Designing a minibinder against a putative thioesterase

The target was a putative thioesterase from Gammaproteobacteria, possibly a single domain of it: MHTAYIDSYKEIMRVRFRDTDAQGHMFFANYLVFADEVAGNYMRELGFDWSDTAKLPSYVFTVNASCDYIHECHAGDEVEVEVGYEKLGNTSATLGFSMRRVSDGEALAKGSFIQVFVNRDSRKPMPVPDSVRKILNASADKKT

The starting design was a minibinder of 91 residues: SSKIYHLEIDIEEPEENTYPIDIELYEDGKLVPELDLKYTPEGPKFVMSKSTDEIYKAIMDGGIEFLIFKFSGHPKLVEALKKMREKLRNQ

The two are predicted to dock like this:
């Protein structure tokens, strides 16, 4: 369940054989790697063109990662990864994620990353960039 | 398995020679062994409760592997994490 997201983004990723151990189970690291990859794609939608570091709104430093491992999955499974901000603080934000197997809807994992936004030049914490904070305006406009 | 495992990783920003990384594992809400990693003048410092349960080791290994992936641009941190991984795998 992920009803606490302010705004959300999702992608379907297929578990590859290289993502699994010899017994065919997805390595525990790769749940977080999948979540991190989809988080990066979401943040690209919010103005973080990772290929052009000179134009990034900020650097982003992860200070916490958490994950509930709920159910195993295997090579060939399609996994829906949904990410969304649960909280925006002054210089930090909580970006939640949840993972569900497409074929049967089984919940696989859920968790979050806590991010600190860092000024590219001073290397000190800075306010959450406007390109991210604007999701609050979009969320408020959608409320009824 | 019917058990839910929760992994919690706390990381300080690498501004100094000290890198406190705390990795904690919970099994159905109960804390299992934790790891502390500090970067000191003598090198990385590492504390872990002894555990032989393979599922605990696998999940902790996954946490360390994710950190190695995430912090690939920080060579000294990656070196410390690889030493931590080696110690975990030799338990």
């Amino acid at each position: 369940m992920h009803t606490a997201y302010i705004d959300s983004y999702k992608e379907i990723m297929r578990v590859r054989f290289r993502d699994t151990d010899a017994q065919g189970h997805m390595f525990f690291a790769n749940y977080l790697v999948f979540a991190d990859e989809v988080a990066g794609n979401y943040m690209r939608e919010l103005g973080f063109d990772w290929s052009d570091t000179a134009k990034l709104p900020s650097y982003v430093f992860t200070v916490n990662a958490s994950c509930d491992y709920i159910h195993e999955c295997h090579a060939g499974d399609e996994v829906e990864v949904e990410v969304g901000y649960e909280k925006l603080g002054n210089t930090s934000a909580t970006l939640g994620f949840s993972m569900r197997r497409v074929s049967d809807g089984e919940a696989l994992a859920k968790g979050s990353f806590i991010q600190v936004f860092v000024n590219r030049d001073s290397r000190k914490p800075m306010p959450v960039p406007d390109s991210v904070r604007k999701i609050l305006n979009a969320s408020a406009d959608k409320k009824t | 398995s019917s058990k839910i495992y929760h992994l919690e990783i706390d990381i300080e920003e690498p501004e100094e020679n000290t890198y406190p990384i705390d990795i904690e594992l919970y099994e159905d809400g109960k804390l299992v062994p934790e790891l502390d990693l500090k970067y000191t003048p003598e090198g990385p410092k590492f504390v872990m409760s002894k555990s032989t349960d393979e599922i605990y080791k696998a999940i902790m290994d996954g946490g360390i592997e994710f950190l190695i992936f995430k912090f690939s641009g920080h060579p000294k941190l990656v070196e410390a994490l690889k030493k931590m991984r080696e110690k975990l795998r030799n338990q």

The site on the target had two parts. One was a stretch of strand from Phe61 to Tyr69, against which the binder laid its first strand through backbone hydrogen bonds. The other was a helical surface made of the hydrophobic Phe28, Ala29, Leu32 and Val33 and the acidic Asp36 and Glu37, which faced the binder's first helix. All structures and binding outcomes described here were computed by a model, and none was measured in a laboratory.

1. The first trial made D22E in the binder's second strand, where Asp22 had no lasting contact with the target. Predicted binding was weaker, so the starting design remained the running best. Glu22 made no contact either, while the binder's Tyr5 and Ile9 lost their packing on target Tyr69 and Ala65. How so conservative a mutation could cause this was unclear.

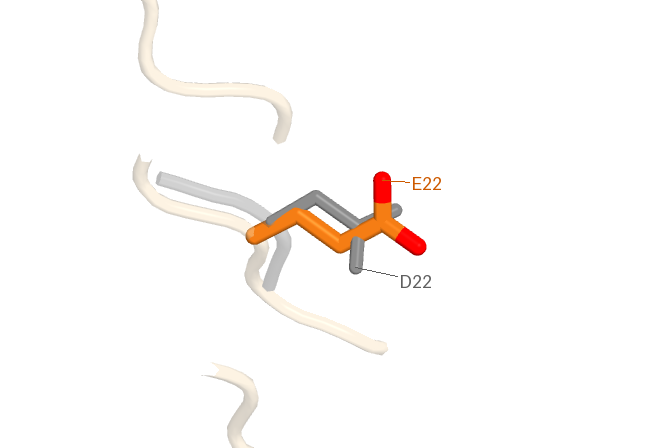
D22E, with no target residue near enough to draw; close-ups show the old side chain in gray, the new one in orange and target residues in blue. Each close-up shows one of several predicted models, with close polar atoms joined by dashes; the discussion ignores those that don't recur across predictions.

2. E8K, I9M, I59L and F66P were made together. Glu8 had hydrogen-bonded to target Asn64, and Ile9 had bonded to Asn64 and Ala65 while packing on the latter. Ile59 had rested on target Phe28 and Tyr69, and Phe66 on Leu32, Val33, Asp36 and Phe113. The combination was computed to be highly unfavorable. The model could not place the binder with confidence. Proline removes the ring and disrupts helices, which made F66P a plausible cause, but it was not tested alone.

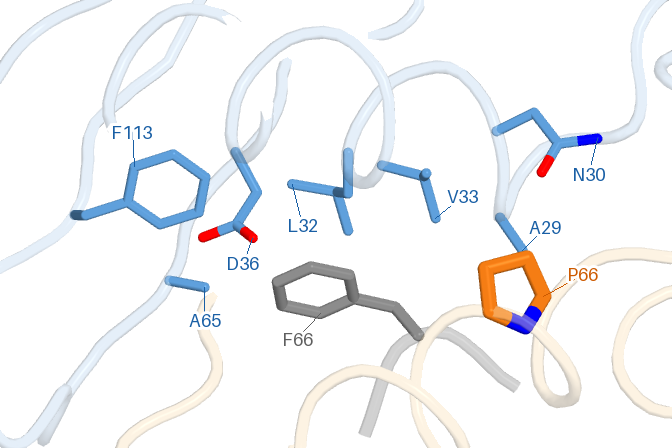
F66P overlaid on the earlier pose, near target Leu32, Val33, Asp36 and Phe113.

3. This trial combined L7N, I9V, E12T and K70R. Leu7 had paired with the backbone of target Cys67 and packed on Tyr69, Ile9 had held Asn64 and Ala65, and Glu12 had only grazed Phe61. Lys70 had lain against target Asp36 in a salt bridge. Predicted binding became much weaker. No reliable pose emerged; a polar residue at 7 and a smaller one at 9 may have loosened the strand's hydrophobic packing, though the effects could not be separated.

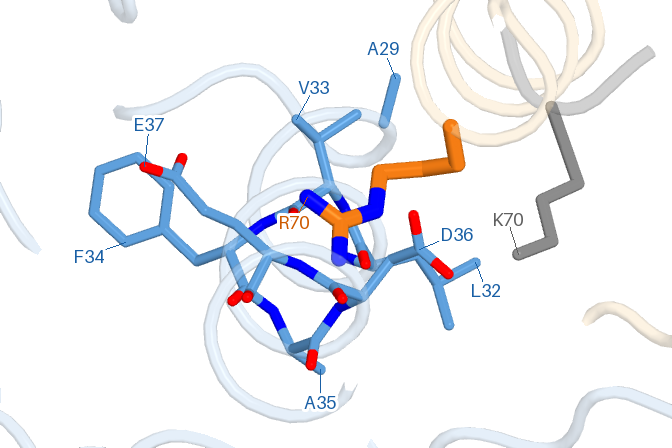
K70R overlaid on the earlier pose, near target Val33, Asp36 and Glu37.

4. Next came P33L, V47I, F66Y and F69W. The binder's Pro33 and Val47 had no steady target contacts, whereas its Phe66 lay on target Leu32, Val33, Asp36 and Phe113, and its Phe69 on Val33 and Asp36. Predicted binding was stronger, and this design became the running best. Tyr66 no longer touched Phe113 but kept the other packing and added a hydrogen bond to Asp36, while Trp69 extended its reach to Glu37. Lys70 kept its salt bridge but now packed on target Thr62, and the binder's Phe71 left target Phe61. Binder positions 33 and 47 still made no contact. Rings that cover hydrophobic surface while offering a polar group to nearby acids probably suited this site, but no single mutation could be credited.

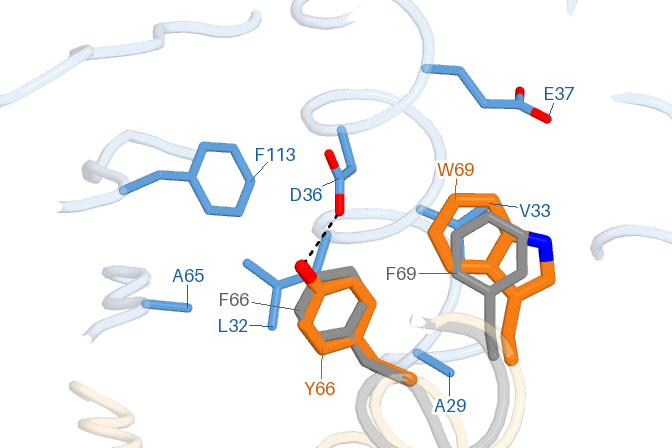
F66Y and F69W beside target Leu32, Val33, Asp36 and Glu37.

5. Y66R replaced the tyrosine that packed on target Leu32, Val33 and Asp36 and hydrogen-bonded to Asp36. The mutation was computed to be strongly unfavorable. Arg66 touched only Val33, the binder shifted, and its Ile55 and Ala58 came off target Phe28. Despite its positive charge, arginine formed no salt bridge with Asp36, suggesting that the ring's packing mattered more here than complementary charge.

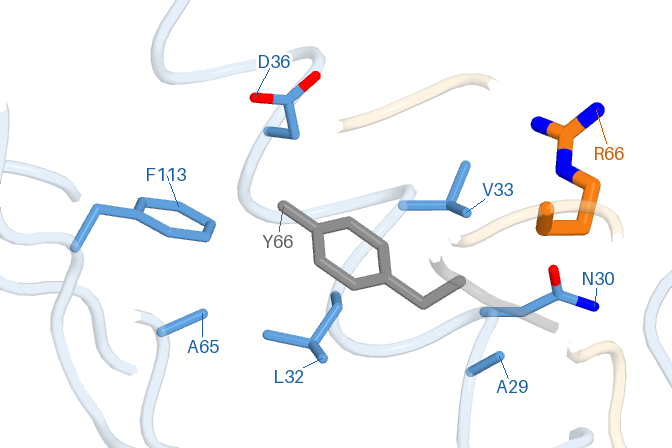
Y66R among target Leu32, Val33, Asp36 and Phe113.

6. I4D, Y5A, I59V and G62E were introduced at once. Ile4 had packed on target Asp68, Tyr5 had paired with the backbone of Tyr69, Ile59 had touched Phe28 and Tyr69, and Gly62 had sat just within reach of Phe28 and Ala29. The result was far weaker predicted binding. Ala5 kept the backbone pairing, but Asp4 merely brushed Tyr69, and both Val59 and the binder's Leu7 lost their packing on it. Glu62 reached target Phe27 and the backbone of Phe28. These new contacts apparently did not offset the thinner hydrophobic cover around target Tyr69.

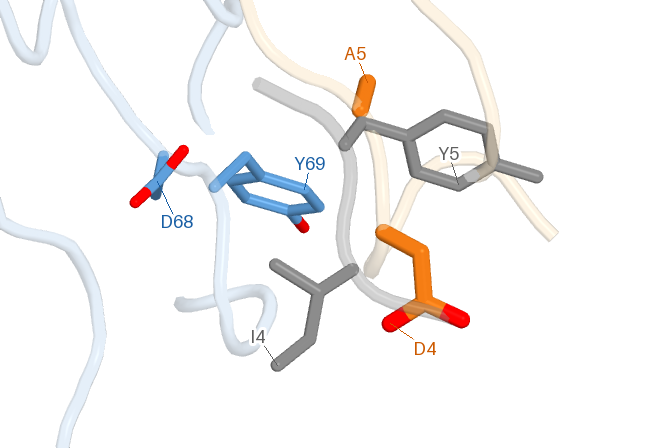
Y5A and I4D next to target Asp68 and Tyr69.

7. L7E changed the leucine that paired with target Cys67 and packed on Tyr69. Predicted binding fell sharply. The binder adopted a different pose, in which Glu7 had no lasting contact. Glutamate can make the same backbone bonds as leucine, so the likely problem was a charge placed where hydrophobic packing had supported the strand.

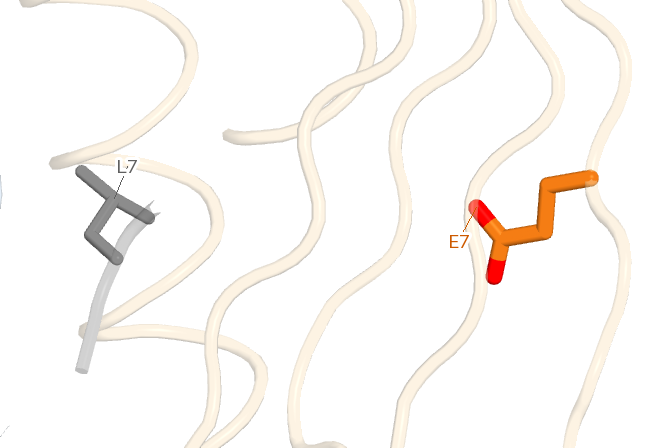
L7E, with the old binder overlaid on the new pose and no target residue near enough to draw.

8. In K70I, the mutated lysine had formed a salt bridge with target Asp36 and packed on Thr62. This was computed to be very unfavorable. The model found no dependable pose. Isoleucine is shorter and uncharged, so it presumably left the Asp36 carboxylate without its countercharge.

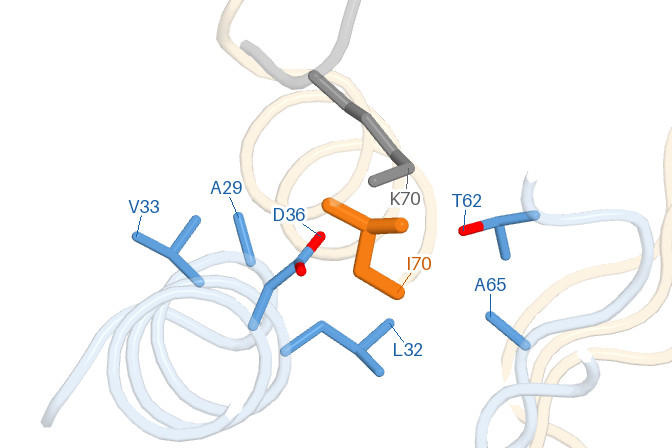
K70I overlaid on the earlier pose, near target Asp36 and Thr62.

9. H6K, D10A, E65G and Y66E formed the next trial. His6 and Asp10 had hydrogen-bonded to target Asp68 and Asn64, respectively; Glu65 had lightly touched Ala29, and Tyr66 had covered Leu32, Val33 and Asp36. Predicted binding was much weaker. The pose was too uncertain to read. Possible causes included lost hydrogen bonds along the strand, a helix loosened by glycine, and an acid facing target Asp36.

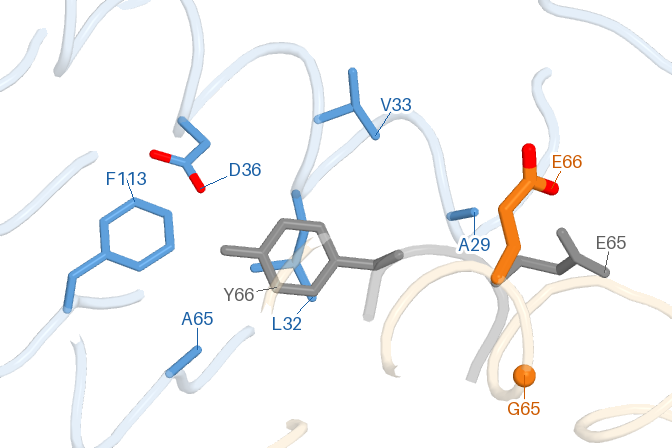
Y66E and E65G overlaid on the earlier pose, near target Ala29, Leu32, Val33 and Asp36.

10. E54K reversed a charge in the binder's first helix, where Glu54 had no steady target contact. The mutation was computed to be favorable and was carried into the running best. Lys54 also made no contact, and neighboring Ile55 lost its packing on target Phe28, so the contacts did not explain the gain. Longer-range electrostatics or an effect on the binder's own helix might have contributed.

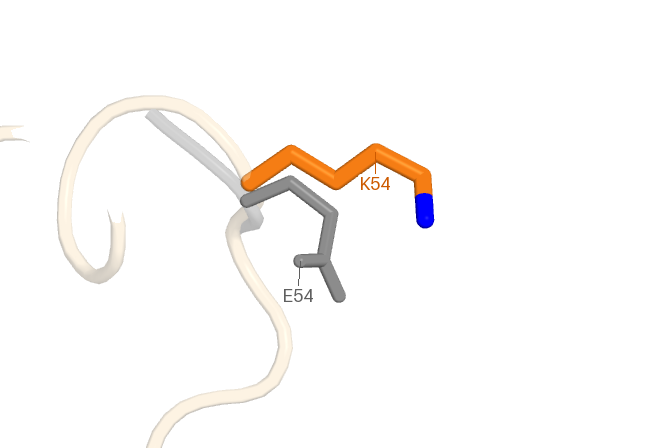
E54K, with no target residue near enough to draw.

11. Y5F removed the hydroxyl from a residue that both paired with and packed on target Tyr69. Predicted binding was essentially unchanged, and Tyr5 was retained. Phe5 made the same contacts, which suggested that the hydroxyl contributed little.

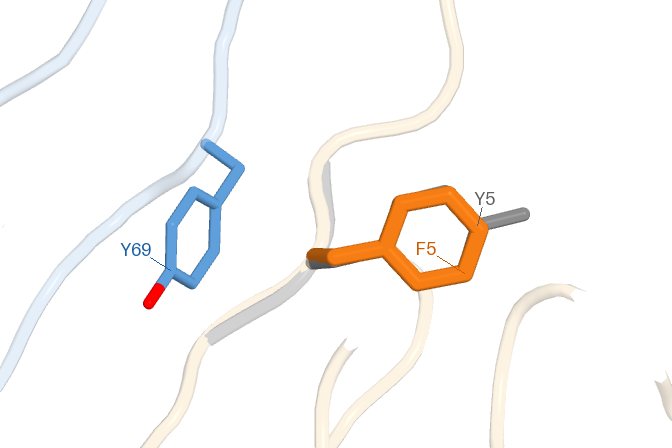
Y5F against target Tyr69.

12. This trial brought together Y5L, A58R, D61M and Y66N. Tyr5 had engaged target Tyr69, Ala58 had packed on Phe28, Asp61 had made no steady contact, and Tyr66 had lain on Leu32, Val33 and Asp36. Predicted binding weakened greatly. Leu5 preserved the contacts with Tyr69, but Arg58 and Met61 held nothing, and Asn66 only hydrogen-bonded to target Asn30. The binder's Trp69 also lost target Val33. The damage probably lay mostly along the binder's helix, although no mutation was isolated.

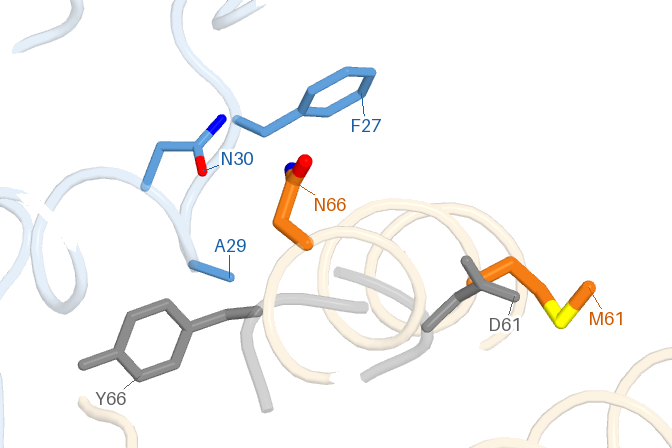
Y66N and D61M near target Phe27, Ala29 and Asn30, with the old binder overlaid on the new pose.

13. I9Q altered the isoleucine that bonded to target Asn64 and Ala65 and packed on Ala65. The model computed it to be highly unfavorable. The binder took another pose, leaving Gln9 without a stable contact. As at position 7, a polar side chain seemed a poor substitute for hydrophobic packing beside the paired backbones.

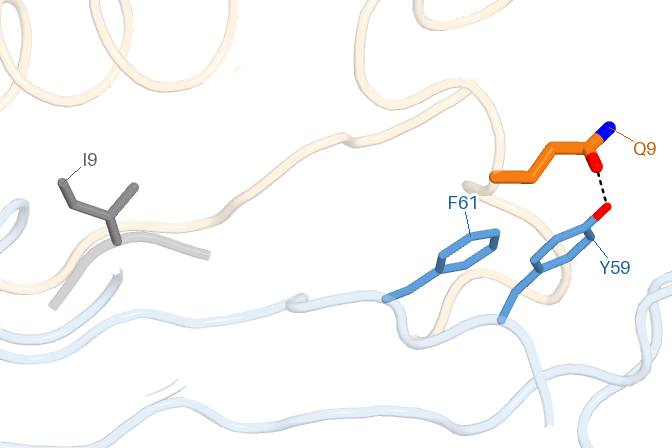
I9Q near target Tyr59 and Phe61, with the old binder overlaid on the new pose.

14. I11L exchanged the isoleucine that paired with target Val63 and packed on Phe61 and Val63. Predicted binding stayed about the same, so the running best kept Ile11. Leu11 preserved the Val63 contacts and traded Phe61 for Thr62. This position apparently tolerated a change of shape when size and hydrophobicity were conserved.

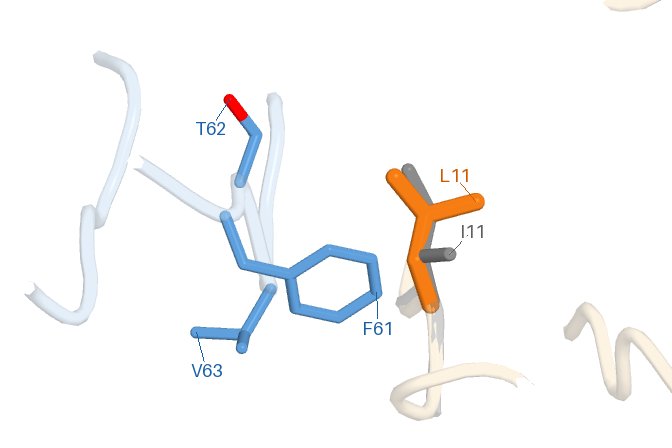
I11L beside target Phe61, Thr62 and Val63.

15. Y66E was now tried alone, removing the ring on target Leu32 and Val33 and its hydrogen bond to Asp36. Much weaker binding was predicted. Glu66 had no steady contact, and the binder shifted, bringing its Leu67 onto target Ala29 and Leu32 and pulling its Leu7 off Tyr69. Repulsion from Asp36 probably compounded the lost packing.

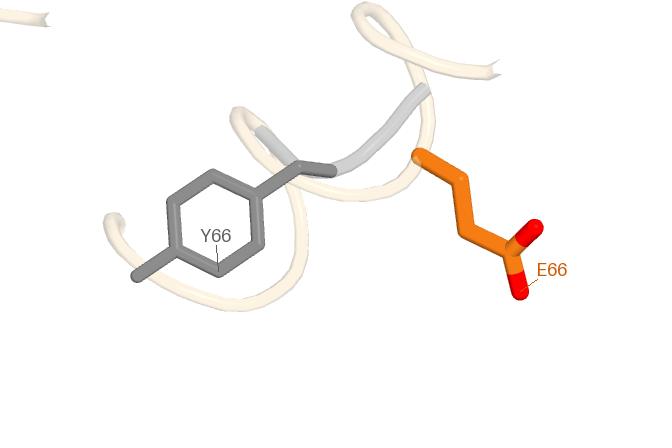
Y66E, with the old binder overlaid on the new pose and no target residue near enough to draw.

16. Y66H put a smaller aromatic ring in place of the tyrosine lying on target Leu32, Val33 and Asp36. It was computed to be strongly unfavorable. No convincing pose was found. Histidine is more polar and has less reach than tyrosine, so aromatic character alone was apparently not enough.

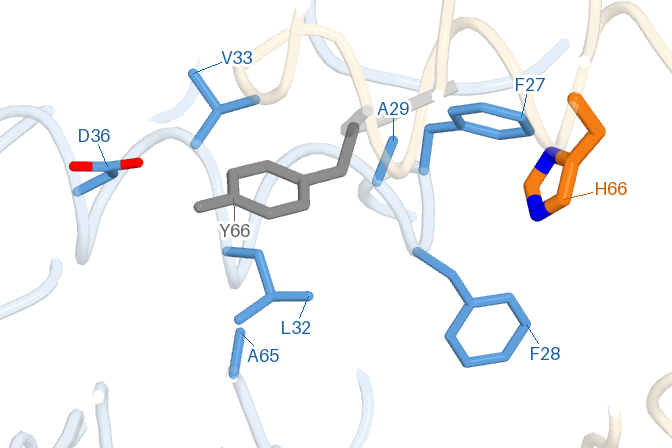
Y66H overlaid on the earlier pose, near target Leu32, Val33 and Asp36.

The best design overall came from trial 10 and carried P33L, V47I, E54K, F66Y and F69W. Its predicted binding was stronger than that of the starting design, and its interface was modelled with confidence.

The final sequence was: SSKIYHLEIDIEEPEENTYPIDIELYEDGKLVLELDLKYTPEGPKFIMSKSTDKIYKAIMDGGIEYLIWKFSGHPKLVEALKKMREKLRNQ

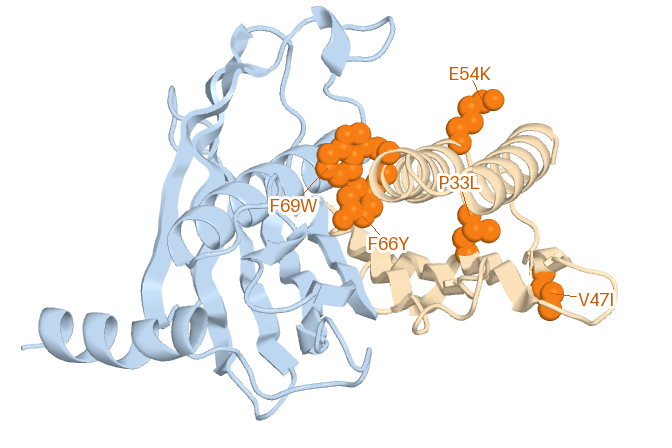
The whole final complex, with the target in pale blue, the binder in pale orange and side chains that differ from the start as orange spheres.

Against this target, the predictions favored a binder strand paired through positions 5, 7, 9 and 11 with target Tyr69, Cys67, Ala65 and Val63. Positions 7 and 9 did best with hydrophobic side chains, here leucine and isoleucine, while 5 accepted tyrosine or phenylalanine and 11 isoleucine or leucine. The best design also kept hydrogen bonds from His6 to target Asp68 and from Glu8 and Asp10 to Asn64, along with Ala58 and Ile59 on target Phe28, though none of these was tested alone.

On the binder's helix, the predictions favored a large, mostly hydrophobic ring at 66 over target Leu32 and Val33, and a lysine at 70 to pair with Asp36. Tyr66 and Trp69 were favored as part of a group, and Lys54 for reasons the contacts did not reveal. The changes to avoid, as computed, were charged or polar residues at 7 and 9, charged or smaller polar residues at 66, and loss of the positive charge at 70.